Nanobody replacements at the surface of ribonuclease P protein component 4

The target was ribonuclease P protein component 4 from a Thorarchaeota archaeon, part of the enzyme that trims precursor tRNAs. Its site was arginine-rich and spanned a helical segment, several strands with exposed hydrophobic side chains, and loops including the C-terminal tail. The structures and binding effects described here were all computed, and none was measured.

Target sequence: MPTSGIRRDLMAKRTAPKAEMRKLAHERIEILWGQALSVATTRPELARRWMNIAKALGRRTRVKIPRHISRRLCKECGSVLIPGQTSRVRLRHNRSTHVSVTCLNCGAIRRFPVGQEP

Starting nanobody, numbered sequentially along the chain: QVQLVESGGGVVQPGRSLRLSCAASGSTSGIVEMGWYRQAPGKQRELVASIDSGGRDTNYADSVKGRFTISRDNSKNTMYLQMNSLKPEDTAVYYCYALDQFYYPYYDDFFYLYWGQGTQVTVSS

Predicted starting complex, target first:
Amino acid sequence: MPTSGIRRDLMAKRTAPKAEMRKLAHERIEILWGQALSVATTRPELARRWMNIAKALGRRTRVKIPRHISRRLCKECGSVLIPGQTSRVRLRHNRSTHVSVTCLNCGAIRRFPVGQEP
Amino acid sequence: QVQLVESGGGVVQPGRSLRLSCAASGSTSGIVEMGWYRQAPGKQRELVASIDSGGRDTNYADSVKGRFTISRDNSKNTMYLQMNSLKPEDTAVYYCYALDQFYYPYYDDFFYLYWGQGTQVTVSS
């Protein structure tokens, strides 16, 4: 019998490629975020493009965009949301107390609860 | 954390003016909106005015439009409410609030709401 040992050696040598790929993707997403933030108000189209690259990388590698990043991105167009500049933020009391964040690039609105003090 | 200190309340006659101030201190770099609510005895708390961190987006209750002006001085981290042509129905406790956007990854909530202690405004003859 040609040996399962040869295939075992090949399988053993492949044991971590998904974990290493996901770790690299996490690191790359954070780098892209830092770059996007640095130009978010002066070059908002460039910041958006970099975050769309980050989202594509996350999809390809099955890595979620971290929540501290995704809460600061427009879900519709991918713009980096900077309060008072690329987004409008208002406290609202319609049915419950919540925060309304409006993307000034595309008009999309996202609503957030109001938390207790950290 | 953010601390808010209100000042400028008092007792005035109808038709007169008051200016309320709200000074923010502490970790103020995340404040994205500030504003004023008021509550009269036996009534629900209502929004009076709000202003964003850039000073460009203001919002007013219909009952105060044209009489009240909200502004802020970012160099002093202080928000103002100029109240002109005061009426008896403006009598209330006025509360300053600040909306803070918190980016720390360890916390579940993204926005936190801070309140001042309130300042009494009484308009009567």

The first mutant was T58I+Y112D+L113M. In CDR2, Thr58 grazed the target's Arg90; in CDR3, Tyr112 lay against target Gly115, Gln116 and Pro118, and Leu113 against Leu91 and Val114. It was predicted to bind far worse. Methionine kept the leucine's partners, but isoleucine made no steady contact and aspartate only brushed the tail, which probably preferred a broad ring.

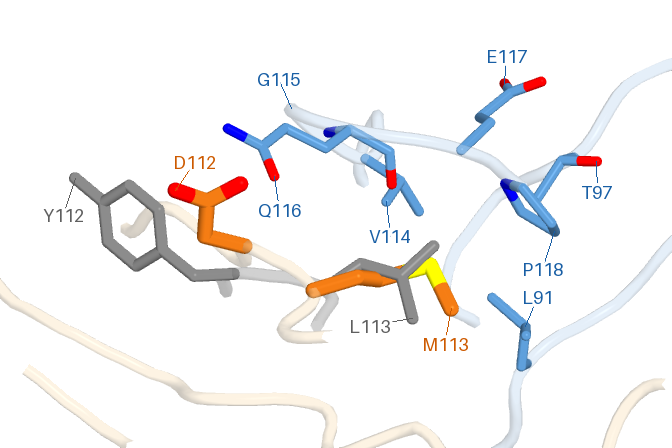
L113M and Y112D near target Leu91, Val114, Gly115 and Pro118, with old side chains gray, new ones orange and target residues blue. In every panel, a dashed line is a polar contact in that particular model; only those that persist from model to model count as bonds in the text.

In D52Q+F110Y+Y114D, the outgoing Asp52 of CDR2 skimmed target Gly84, while CDR3's Phe110 sat against Arg71, Arg72 and Phe112, and its Tyr114 against Glu117. This mutant ranked worse. Glutamine reached target Arg88 and hydrogen-bonded to the Val89 backbone, but neither CDR3 replacement held a contact. Those losses may have outweighed the gain.

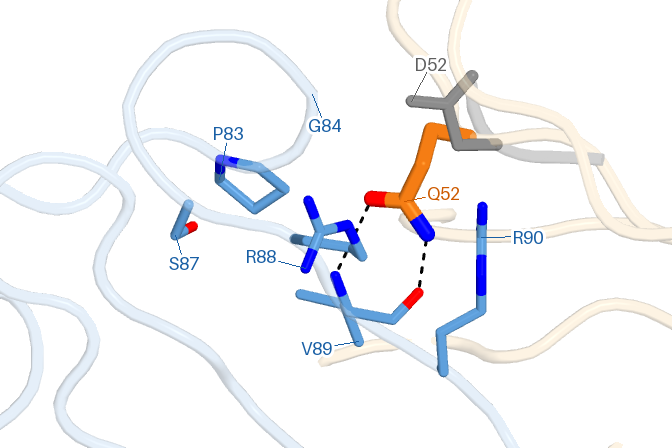
D52Q beside target Gly84, Arg88 and Val89.

Y103F+F110Y+Y114P changed the same two CDR3 aromatics along with Tyr103, which rested on target Arg72. The result was a much poorer predicted binder. The pose shifted, binder Tyr110 moved to target Pro113 and Gly115, and the other new residues found no stable partner. Tyrosine had again left the phenylalanine's site, perhaps because its hydroxyl fitted badly.

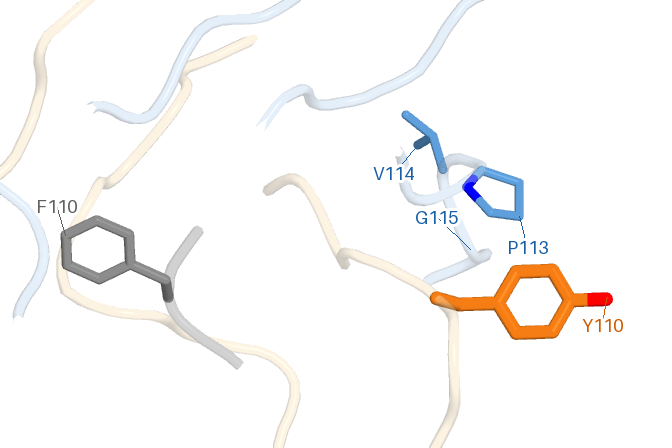
F110Y near target Pro113, Val114 and Gly115, with the old binder laid onto the new pose.

S53H+L99W+D109E replaced Ser53, a CDR2 residue without steady contacts, and CDR3's Leu99 and Asp109, which touched target Leu91 and Val99, and Gly115, respectively. It ranked far worse. No reliable pose emerged, so crowding of the strands by tryptophan was only a possible explanation.

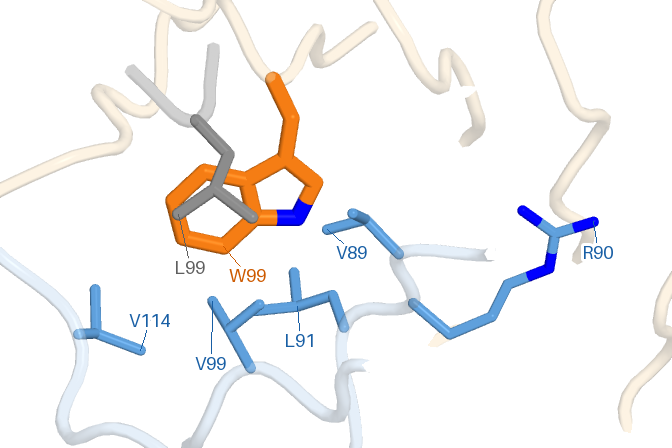
L99W with target Val89, Leu91 and Val99.

P105V+D108W altered CDR3 where Pro105 met target His68 and Asp108 made a backbone hydrogen bond to Arg71. Predicted binding was worse. Tryptophan settled on target Arg72, but valine scarcely reached His68, and binder Phe110 lost Arg71. Removing proline or adding bulk may have reshaped the loop.

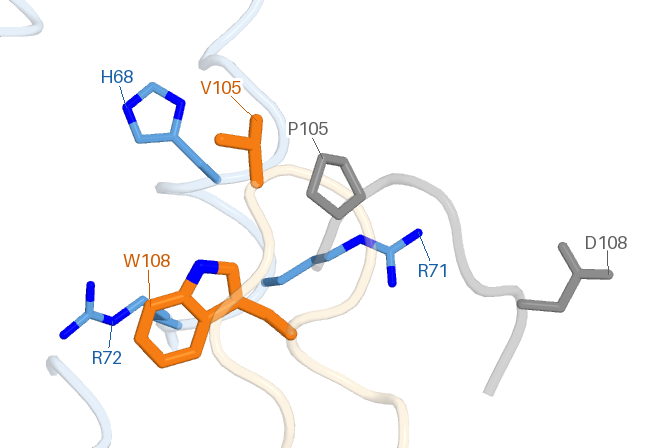
D108W and P105V by target His68, Arg71 and Arg72, with the old binder laid onto the new pose.

Next came E33M+Y97K. CDR1's Glu33 lay along target Arg90 and hydrogen-bonded to the backbone of Leu91, whose side chain met CDR3's Tyr97. The pair ranked worse. Methionine touched target Leu91 without that bond, and lysine made only glancing contacts. Trading an acid and a ring for a more positive surface probably suited this basic strand poorly.

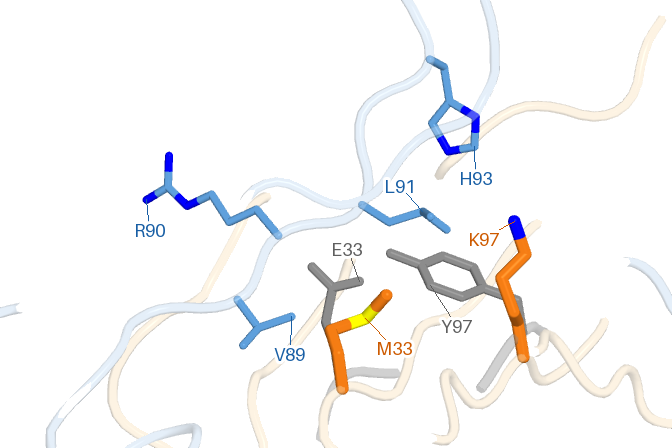
E33M and Y97K with target Arg90, Leu91 and His93.

R56Y+L99K+Q101W changed the strand-facing Leu99 and two lightly engaged binder residues: Arg56 near target Gly84, and Gln101 near Arg72 and Pro83. This was a far poorer predicted binder. Its placement was uncertain, though lysine would plausibly fit a hydrophobic patch badly.

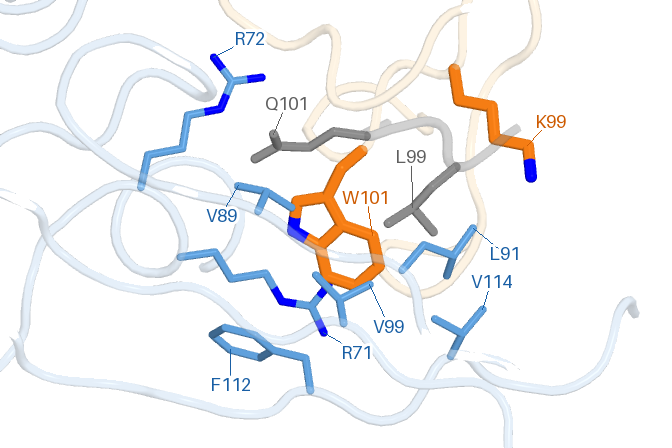
Q101W and L99K with target Arg71, Arg72, Leu91 and Val99.

D109N+Y114K involved two CDR3 residues on the target's tail, Asp109 at Gly115 and Tyr114 at Glu117. It was predicted to bind better and became the parent sequence. Asparagine kept its partner, lysine barely reached the glutamate, and binder Tyr103 lost target Arg72. The contacts did not explain the gain, although a more positive charge near target Glu117 may have helped.

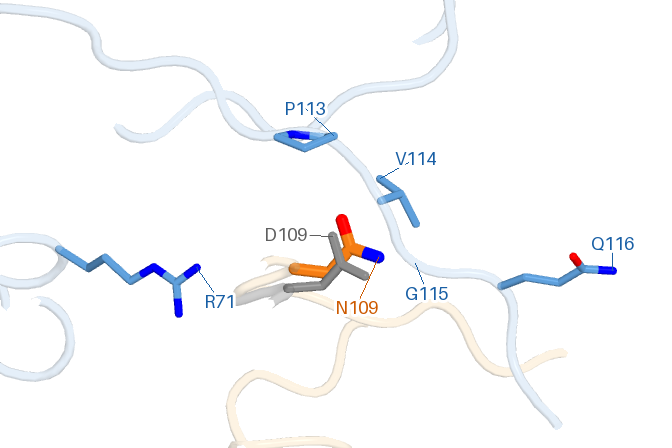
D109N near target Arg71, Gly115 and Gln116.

F111L+L113F swapped two CDR3 hydrophobes. Phe111 covered target Val89, Val99, Val101 and Phe112 and paired its backbone with Gly115, while Leu113 met Leu91 and Val114. The swap ranked far worse. With no dependable pose, it could only hint that shape mattered here as well as hydrophobicity.

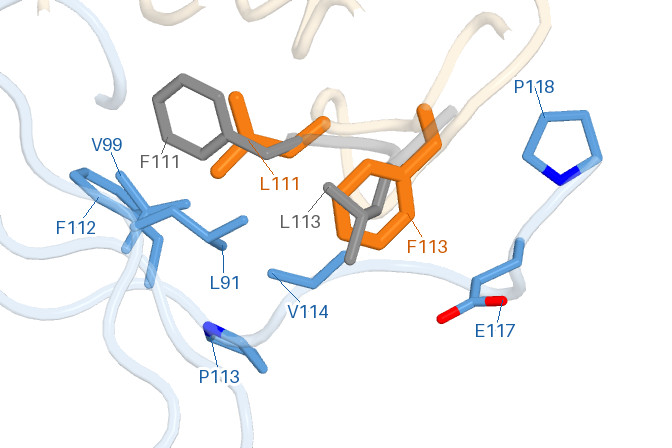
F111L and L113F with target Leu91, Val99, Phe112 and Val114.

S53F+F111M+Y112S replaced the same phenylalanine, along with Ser53, now grazing target Pro83, and Tyr112, on Gly115 and Gln116. It too was predicted to bind much worse. Methionine preserved the backbone bond but packed only against target Val99, and the other replacements made marginal contacts. Losing both CDR3 rings likely left the patch and tail poorly covered.

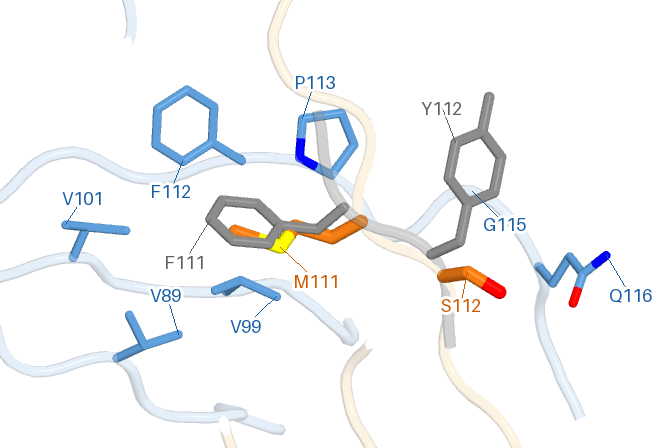
F111M and Y112S with target Val89, Val99, Phe112 and Gly115.

In I51L+L99G+N109Y, CDR2's Ile51 had no regular partner, Leu99 still met target Leu91 and Val99, and Asn109 touched Gly115. The mutant ranked far worse and could not be placed confidently. Larger, charged and smaller residues at binder position 99 had now all accompanied this result, suggesting a need for leucine's fit, though none was tested alone.

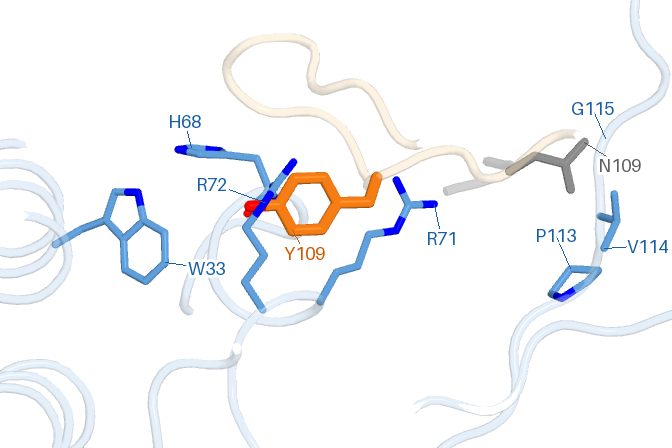
N109Y near target Trp33, Arg71 and Gly115, with the mutant laid onto the earlier design's pose.

D100L+Q101M+F110L lay within CDR3. Asp100 made no steady contact, Gln101 brushed target Arg72 and Pro83, and Phe110 sat on Arg71, Arg72 and Phe112. This better predicted binder became the parent sequence. Binder Leu100 stayed unengaged, Met101 packed against target Pro83, and Leu110 retained Arg71 and Phe112. The backbone bond to target Arg71 passed from binder Asp108 to Tyr104. Nonpolar packing on the proline and a resettled loop may both have contributed.

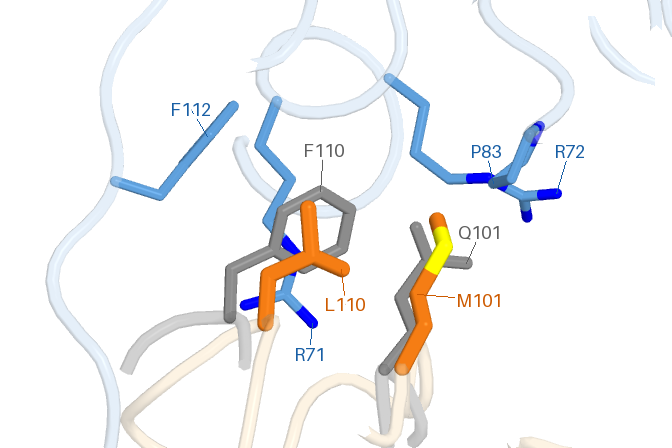
F110L and Q101M with target Arg71, Arg72, Pro83 and Phe112.

Y107H+Y-ring replacement F111Y changed Tyr107, which skimmed target Arg67 and Arg71, and Phe111 on the hydrophobic patch. It ranked about the same, so the parent sequence stayed. Histidine reached target Pro118, while tyrosine kept the phenylalanine's contacts except Val89. Preserving the ring seemed to make this change tolerable.

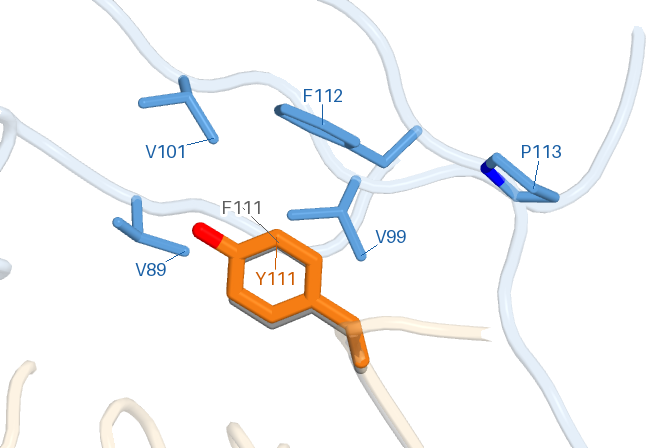
F111Y with target Val89, Val99, Val101 and Phe112.

M101S+Y104N+F111V replaced Met101 on target Pro83, Tyr104 with its backbone bond to Arg71, and Phe111 again. Predicted binding was far worse. Serine still touched the proline, but asparagine lost the bond, and valine fell short of target Val101 and Phe112. As with leucine and methionine, a side chain without a ring probably underfilled this patch.

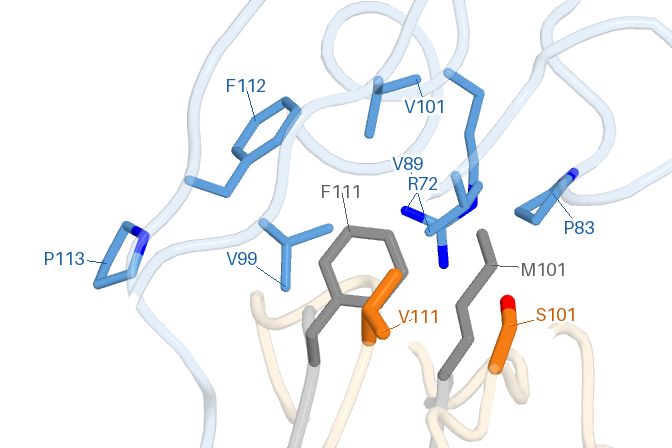
F111V and M101S with target Pro83, Val89, Val101 and Phe112.

G54T+Y103G+Y104G changed CDR2's unengaged Gly54 and two CDR3 tyrosines, both bonded through their backbones to target Arg71, with Tyr103 also resting on Arg72. It ranked better and was kept. Threonine packed against target Gly84; binder Gly103 only skimmed the helix, but Gly104 retained its bond, and Leu110 gained target Arg72. The glycines may have let the loop settle more comfortably, although their effect could not be separated from the threonine's.

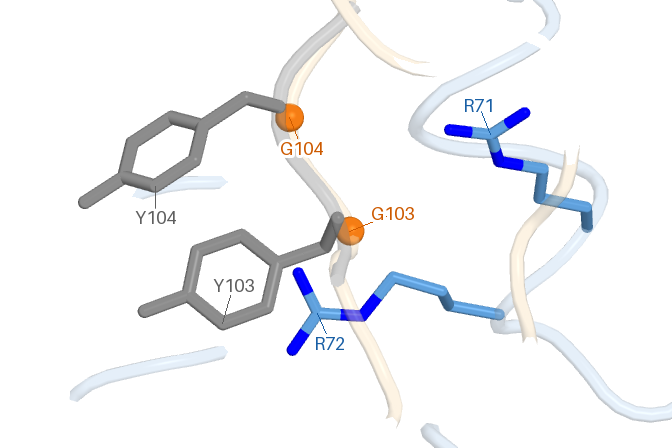
Y103G and Y104G beside target Arg71 and Arg72.

The best design thus carried G54T+D100L+Q101M+Y103G+Y104G+D109N+F110L+Y114K. It was predicted to bind far better than the starting nanobody, with a confidently modelled interface.

Its sequence: QVQLVESGGGVVQPGRSLRLSCAASGSTSGIVEMGWYRQAPGKQRELVASIDSTGRDTNYADSVKGRFTISRDNSKNTMYLQMNSLKPEDTAVYYCYALLMFGGPYYDNLFYLKWGQGTQVTVSS

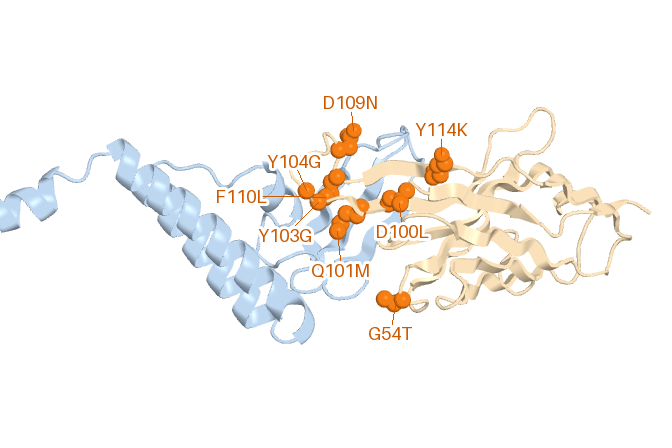
The whole final complex, with the target pale blue, the binder pale orange and side chains that differ from the start as orange spheres.

For this target, the predictions favored an aromatic ring at binder position 111, covering target Val89, Val99, Val101 and Phe112, with its backbone bonded to Gly115. Around it, they favored binder Leu99, Leu113 and Tyr97 on the hydrophobic strand surface and Tyr112 along the tail. Binder Glu33 and Asp57 complemented target Arg90, the aspartate through a salt bridge. The target's helix was suited by backbone hydrogen bonds, binder Pro105 and a nonpolar residue such as leucine at 110, with no need for rings at 103 or 104. Binder Met101 and Thr54 covered target Pro83 and Gly84.

The predictions argued against removing the rings at binder positions 111 and 112, replacing Leu99, putting tyrosine at 110, or giving up Glu33 and Tyr97 together. Since every mutant combined replacements, these preferences for individual positions remained inferences.